# Substitutions in a nanobody against the HTRA4 PDZ domain

The target is the PDZ domain of mouse serine protease HTRA4.

Target sequence: KAPLQKKYLGLRMLPLTLNLLQEMKRQDPEFPDVSSGVFVYEVIQGSAAASSGLRDHDVIVSINGQPVTTTTDVIEAVKDNDFLSIIVLRGSQ

Starting nanobody, numbered sequentially along the chain: QVQLVESGGALVQPGGSLRLSCAASGRTDGIIIMRWYRQAPGKEREWVAYIWLISGKILYEDSVKGRFTISRDDARNTVYLQMNSLKPEDTAVYYCAAMRVDGDEYYNYWGQGTQVTVSS

Predicted complex (target, then binder):
Amino acid sequence: KAPLQKKYLGLRMLPLTLNLLQEMKRQDPEFPDVSSGVFVYEVIQGSAAASSGLRDHDVIVSINGQPVTTTTDVIEAVKDNDFLSIIVLRGSQ
Amino acid sequence: QVQLVESGGALVQPGGSLRLSCAASGRTDGIIIMRWYRQAPGKEREWVAYIWLISGKILYEDSVKGRFTISRDDARNTVYLQMNSLKPEDTAVYYCAAMRVDGDEYYNYWGQGTQVTVSS
């Protein structure tokens, strides 16, 4: 089952747990060096997320000045606000 | 659950080529990464190649760049590792692995391995 919020936003994402971070850094030495956030593994083409400049493999770290750590944090920020200022960390491309 | 079956391992001479296959079956929706690892006798398992299935991003370990190529056949849920210019130091059991996402969780699956031996 796909979360309704992921379809609405056009993102597929995972919480960036310590285990996931370690796994990603083992695979990709250019993976962002962060302690937490939400890992974006797919941005759906033609979506609002794509239009905003989000890309596959970004890590969302804050929205409207608030740190995010769970996928629920992202979903609620989208629902609660008309405008989103999203801070991401992106590896070497 | 996901099952991964490697095939194609063989004994070859230095300079030879092999193509390994990894077929995925079961709950293959949600797999976002397929990858190859290898483990030589008495050594730790090391990564060889990754393919990110959605973005198409491919990464190789430095010692195999230019010699090994990872590719995919989505219709068969299969990834391949084309190994050219093989060297004795490539001798190892080669394992396929997959990362599958389900909701906010992820799971890793491993195949049984296929033996590659490069020897005169």

All structures and binding effects here come from computation rather than measurement.

## p.Met99Asn and p.Asp104Met

How does predicted affinity change with p.Met99Asn and p.Asp104Met in the binder?

Prediction: It falls sharply. In the starting design, Met99 packs against target Met24, while Asp104 touches target Pro15 and hydrogen-bonds to target Thr71. The variant cannot be placed reliably, so the cause is uncertain. The starting design remains the template, the best so far, on which each variant is built.

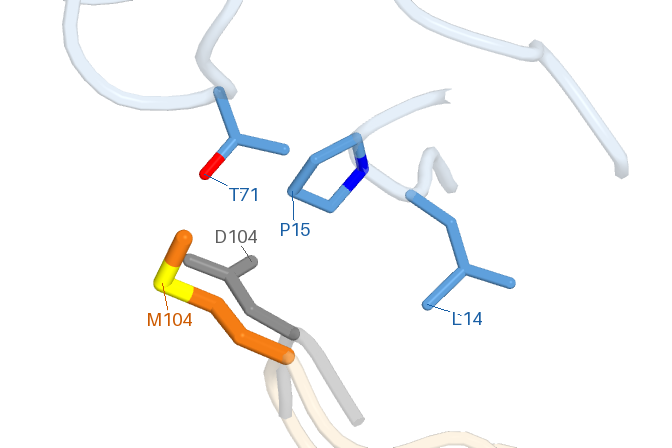
Binder p.Asp104Met, overlaid on the template's pose near target Leu14, Pro15 and Thr71, with the old side chain gray, the new orange and target residues blue. The close-ups each come from a single predicted structure, whose polar contacts are dashed; only those that persist from model to model count as bonds in the text.

## p.Tyr50Arg and p.Val101Ile

Is the variant with p.Tyr50Arg and p.Val101Ile predicted to strengthen or weaken binding?

Prediction: It weakens binding. The template's Tyr50 rests on target Gln27, and its Val101 on target Leu14 and Tyr41. Added charge or bulk might disturb these contacts, but the variant's geometry is too uncertain to tell.

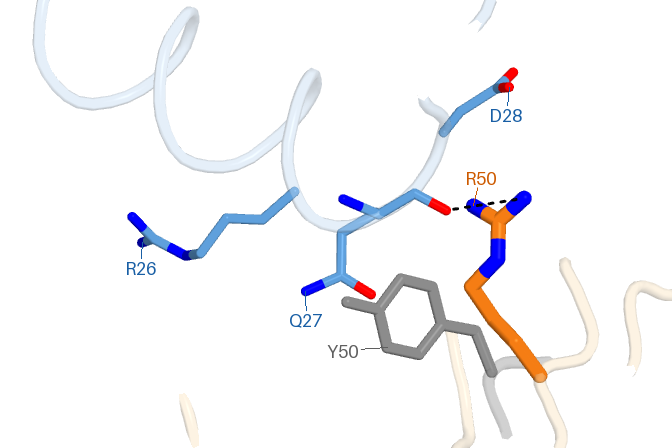
Binder p.Tyr50Arg near target Arg26, Gln27 and Asp28.

## p.Met99Ile and p.Tyr106Asp

What is the predicted effect of p.Met99Ile with p.Tyr106Asp on binding?

Prediction: Positive. In the binder's CDR3 loop, position 99 trades target Met24 for Asn19, Leu20 and Glu23 on the same helix. Binder position 106 gives up packing and a backbone hydrogen bond with target Leu20, and instead hydrogen-bonds to target Thr17 and Asn19. A short carboxylate plausibly suits these polar donors, although neither substitution can take sole credit. Both enter the template.

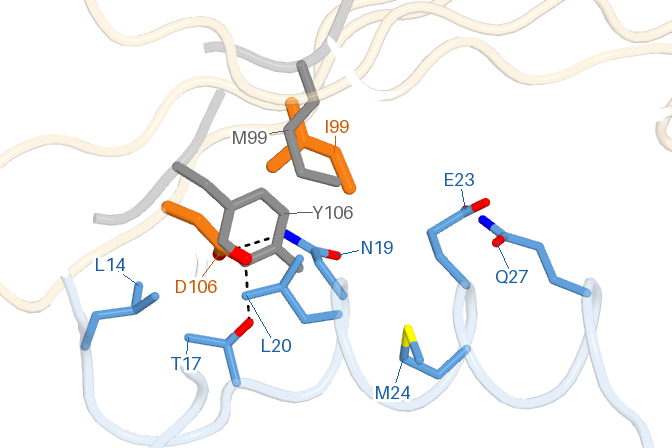
Binder p.Met99Ile and p.Tyr106Asp near target Thr17, Asn19, Leu20, Glu23 and Met24.

## p.Trp52Asn and p.Asp106His

Does the variant with p.Trp52Asn and p.Asp106His gain or lose predicted affinity relative to the template?

Prediction: It loses a great deal, and no dependable binding mode emerges. The template's Trp52, in CDR2, spans target Met24, Gln27, Phe39 and His57. Asparagine probably cannot cover that surface, and histidine may also upset the hydrogen bonds of binder Asp106.

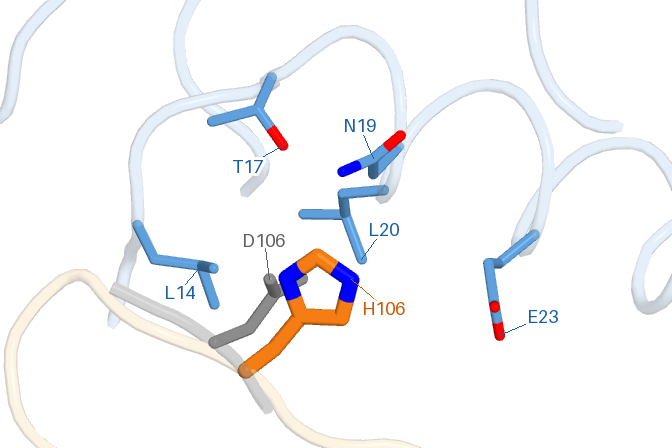
Binder p.Asp106His near target Thr17, Asn19 and Leu20.

## p.Lys57Leu and p.Asp106Thr

If we swap in p.Lys57Leu and p.Asp106Thr, is the binder expected to hold on any differently?

Prediction: Yes, it loses much of its hold. The template's Lys57 lies against target His57, and its Asp106 bonds to target Thr17 and Asn19. Both substitutions remove a charge and change shape, but without a trustworthy structure we cannot say what matters.

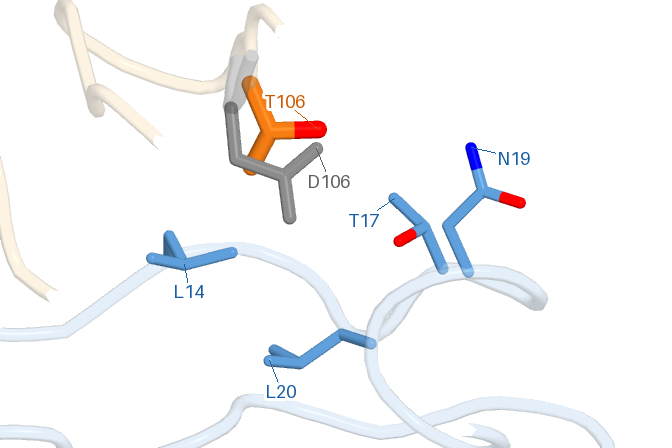
Binder p.Asp106Thr near target Thr17 and Asn19.

## p.Ile54Val and p.Asp106Glu

What happens to predicted affinity with p.Ile54Val and p.Asp106Glu?

Prediction: It falls. The smaller binder Val54 keeps target Glu42 but loses target Tyr41. Binder Glu106 keeps the hydrogen bond to target Thr17 but loses the one to Asn19. Charge is conserved, so side-chain length at either position may be responsible.

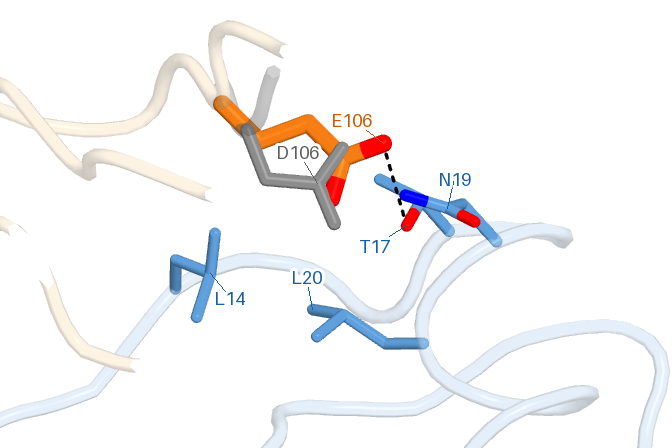
Binder p.Asp106Glu near target Thr17 and Asn19.

## p.Ile54Gly

Is the p.Ile54Gly variant predicted to strengthen or weaken binding?

Prediction: Neither; binding stays about the same. Binder Ile54 packs against target Tyr41 and Glu42, whereas glycine only grazes the latter. That packing therefore seems dispensable, which points toward p.Asp106Glu as the cause of the previous loss. The template keeps Ile54.

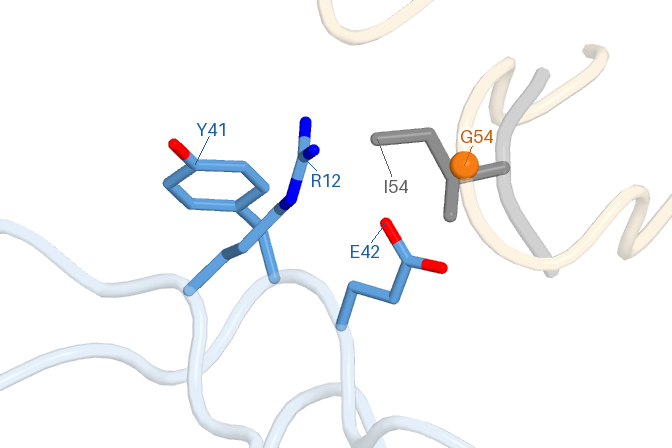
Binder p.Ile54Gly near target Arg12, Tyr41 and Glu42.

## p.Leu59His

What is the modelled effect of p.Leu59His on binding?

Prediction: Negative. Leucine and histidine both contact target Gln27, so the immediate partner does not explain the result. Elsewhere, binder Lys57 leaves target His57, and binder Asp104 loses a salt bridge to target Lys6. The rigid, more polar ring may shift how the binder sits.

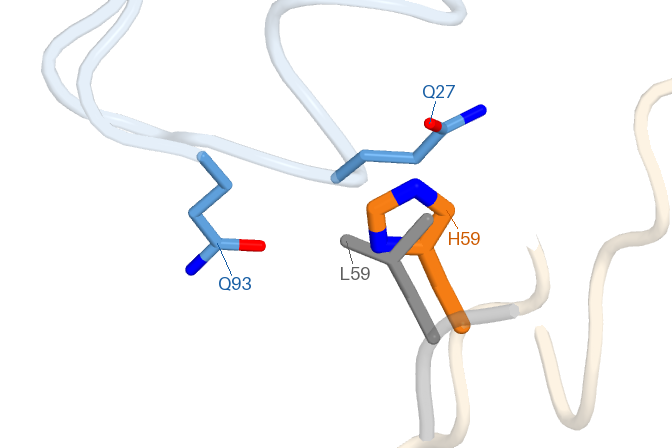
Binder p.Leu59His near target Gln27 and Gln93.

## p.Ile32Tyr and p.Asp104Tyr

Compared with the template, is predicted affinity gained or lost with p.Ile32Tyr and p.Asp104Tyr?

Prediction: Much is lost. The template's Ile32, in CDR1, touches target Tyr41, while its Asp104 meets target Lys6 and Pro15. Tyrosine cannot form that lysine salt bridge, and either ring might crowd the interface, though the variant's placement is unresolved.

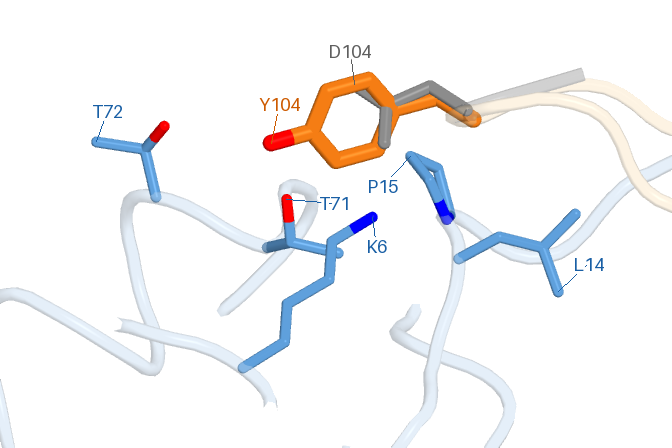
Binder p.Asp104Tyr, overlaid on the template's pose near target Lys6, Pro15 and Thr71.

## p.Asp106Glu and p.Tyr107Ala

With p.Asp106Glu and p.Tyr107Ala swapped in, does the modelled hold change?

Prediction: Yes, it loosens. This time binder Glu106 keeps hydrogen bonds to both target Thr17 and Asn19, and binder Ala107 gives up only a marginal touch on target Asn19. These contacts explain little. The loss of binder Tyr37's hydrogen bonds to target Glu23 and Arg26 may contribute.

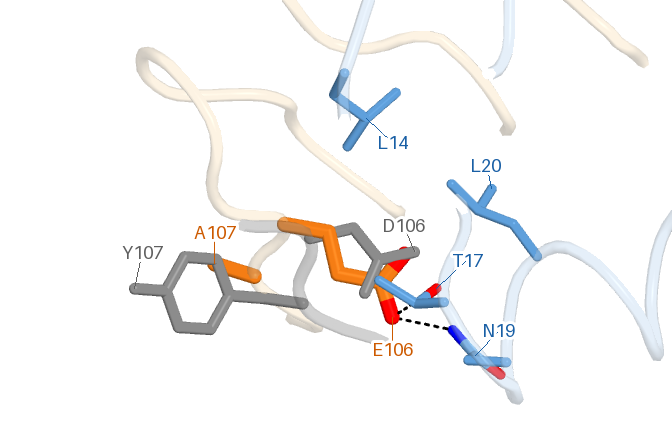
Binder p.Asp106Glu and p.Tyr107Ala near target Thr17, Asn19 and Leu20.

## p.Ile99Tyr

How does predicted affinity respond to p.Ile99Tyr?

Prediction: It falls. Binder Ile99 fits against target Asn19, Leu20 and Glu23, and tyrosine retains only Leu20. Binder Asp106 also loses its hydrogen bond to target Asn19. The large ring probably fits this helix less well than a compact, branched side chain.

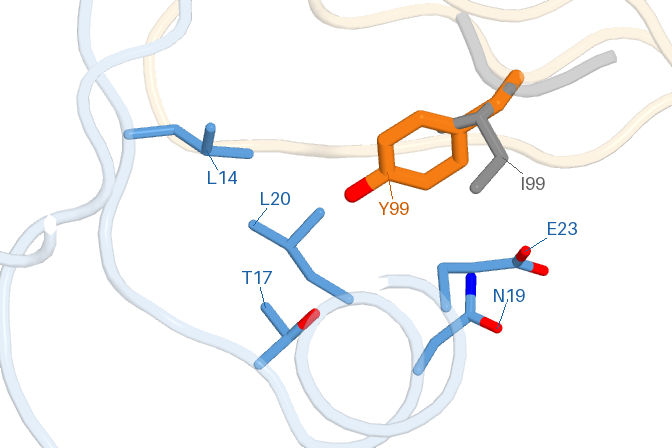
Binder p.Ile99Tyr near target Asn19, Leu20 and Glu23.

## p.Arg35Asn

Should we expect the p.Arg35Asn variant to strengthen or weaken binding?

Prediction: It strengthens binding. Binder Arg35 forms a salt bridge with target Glu23, which asparagine scarcely reaches. However, binder Ile33 now packs against that glutamate, and binder Trp47 and Tyr50 meet target Arg26. The new packing may outweigh the lost bridge. Asn35 joins the template.

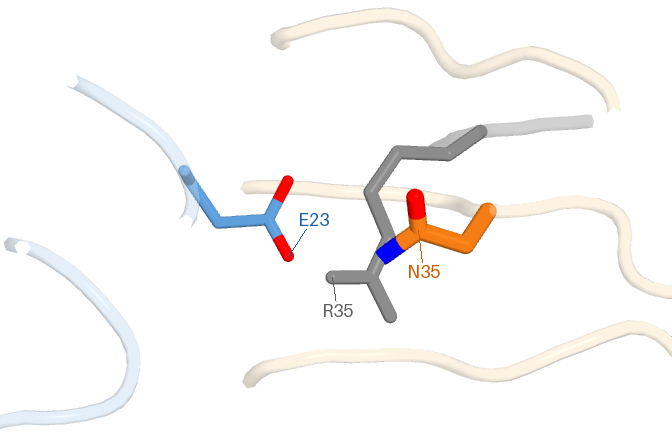
Binder p.Arg35Asn near target Glu23.

## p.Ile32Val and p.Glu105Met

Briefly, what is the predicted effect of p.Ile32Val with p.Glu105Met on binding?

Prediction: Strongly negative. The template's Ile32 rests on target Tyr41, and its Glu105 only brushes target Leu14. The variant yields no reliable complex, and these modest contacts do not account for so large a loss.

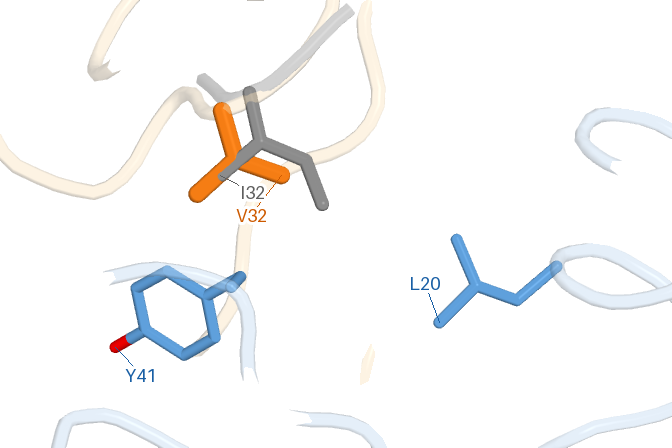
Binder p.Ile32Val near target Leu20 and Tyr41.

## p.Ser55Ile

Does the p.Ser55Ile variant gain or lose predicted affinity against the template?

Prediction: It loses heavily. Binder Ser55 nestles against target His57 and hydrogen-bonds to it. Isoleucine removes the hydroxyl and adds bulk. Its position is uncertain, but this single substitution suggests that the site suits a small hydrogen-bonding residue.

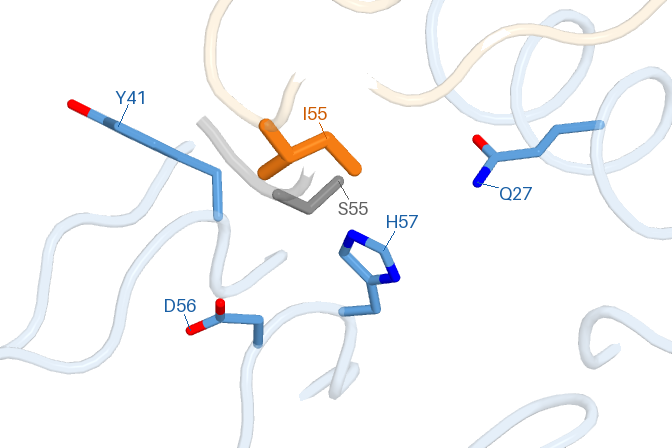
Binder p.Ser55Ile near target Asp56 and His57.

## p.Ser55Trp and p.Asp106Trp

If we introduce p.Ser55Trp and p.Asp106Trp, is the expected hold any different?

Prediction: Yes, it is far weaker, with no convincing docked arrangement. Bulky rings replace the small binder residues that hydrogen-bond to target His57, Thr17 and Asn19. This agrees with the previous variant, although either tryptophan could do the damage.

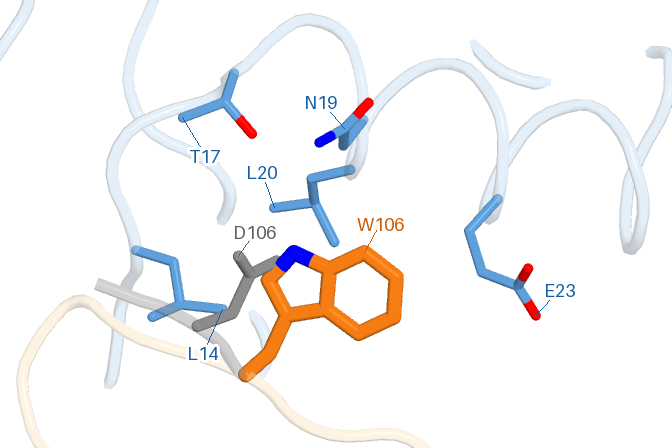
Binder p.Asp106Trp near target Thr17, Asn19 and Leu20.

## p.Lys57Asp and p.Asp106His

What change in predicted affinity follows p.Lys57Asp and p.Asp106His?

Prediction: It drops steeply, and the new contacts cannot be assigned. One substitution reverses a charge beside target His57, and the other removes the carboxylate facing target Thr17 and Asn19. Both variants carrying binder His106 fare badly, but neither isolates it.

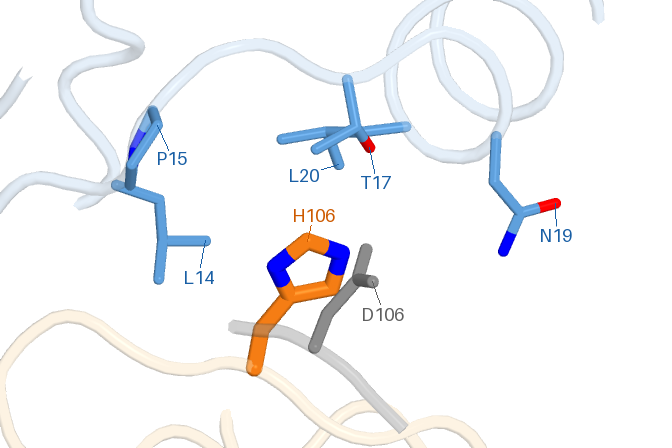
Binder p.Asp106His near target Pro15, Thr17 and Asn19.

## p.Ile33Leu and p.Asn35Arg

Are p.Ile33Leu and p.Asn35Arg together predicted to strengthen or weaken binding?

Prediction: They strengthen it. Binder Leu33 touches target Glu23, as isoleucine does, while binder Arg35 and Tyr37 regain their salt bridge and hydrogen bond to that glutamate. Both substitutions enter the template. Only Leu33 distinguishes this variant from the template before p.Arg35Asn, so leucine appears to help, perhaps by fitting better alongside the arginine.

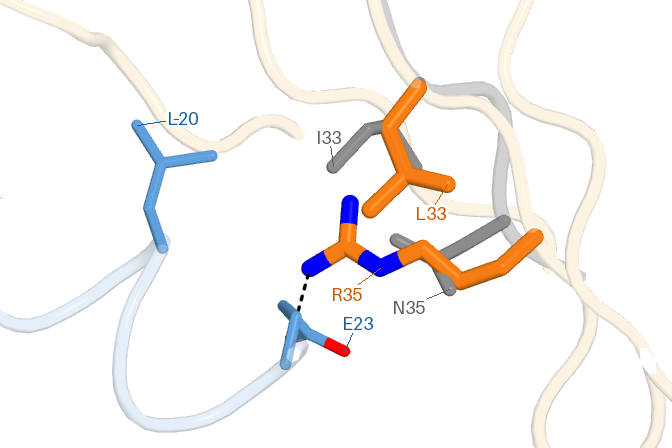
Binder p.Ile33Leu and p.Asn35Arg near target Leu20 and Glu23.

## p.Ser55Gly and p.Leu59Val

What is the computed effect of p.Ser55Gly with p.Leu59Val on binding?

Prediction: Negative. Binder Gly55 lacks the hydrogen bond to target His57 and hardly meets target Asp56. Binder Val59 keeps target Gln27 but no longer reaches target Gln93. Either truncation could explain the loss, and neither is kept.

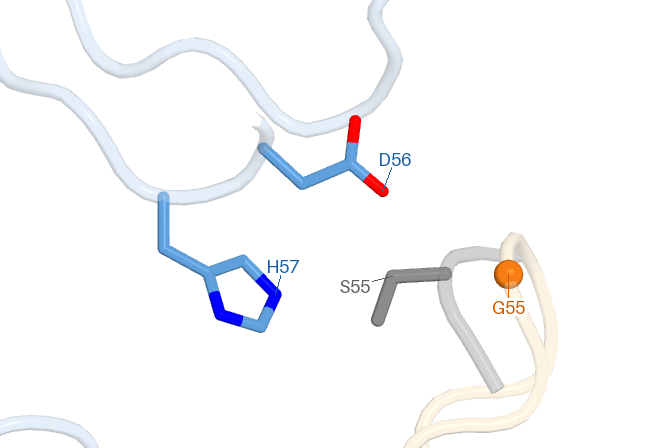
Binder p.Ser55Gly near target Asp56 and His57.

## The design with p.Ile33Leu, p.Met99Ile and p.Tyr106Asp

The best design carries these three net substitutions and is predicted to bind far better than the starting nanobody, through a confidently modelled interface.

Final sequence: QVQLVESGGALVQPGGSLRLSCAASGRTDGIILMRWYRQAPGKEREWVAYIWLISGKILYEDSVKGRFTISRDDARNTVYLQMNSLKPEDTAVYYCAAIRVDGDEDYNYWGQGTQVTVSS

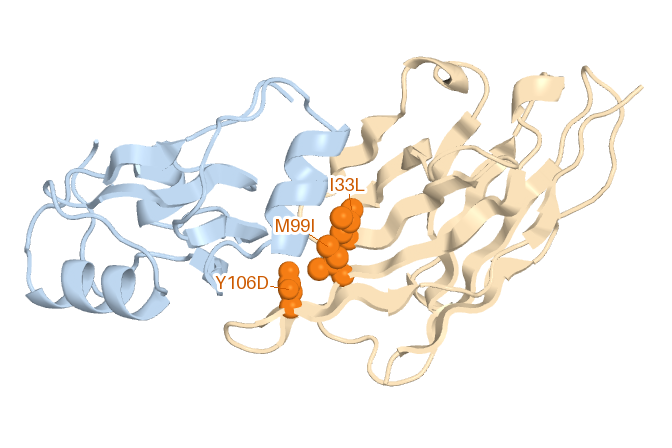
The final complex, with the target pale blue, the binder pale orange and side chains that differ from the start as orange spheres.

What does this target want from a binder? The predictions favor close packing and polar partners along the target helix from Asn19 to Gln27. Binder Leu33, Arg35, Tyr37 and Tyr50 surround target Glu23, although the salt bridge itself appears optional. Binder Trp47 engages target Arg26, the broad ring of binder Trp52 links the helix to target Phe39 and His57, and compact binder Ile99 covers target Asn19 and Leu20.

Around this core, the predictions favor short polar side chains: binder Ser55 for target His57, binder Asp106 for target Thr17 and Asn19, and binder Asp104 for target Thr71. The evidence for both aspartates comes only from paired substitutions. Aliphatic residues remain at binder positions 32, 59 and 101, while position 54 tolerates losing its side chain.

The clearest things to avoid in the binder are isoleucine at 55, histidine at 59 and tyrosine at 99, each of which lowers predicted affinity alone. More tentatively, the predictions argue against shrinking binder Trp52 or replacing binder Ile32, Lys57 or Asp106, the last even with glutamate.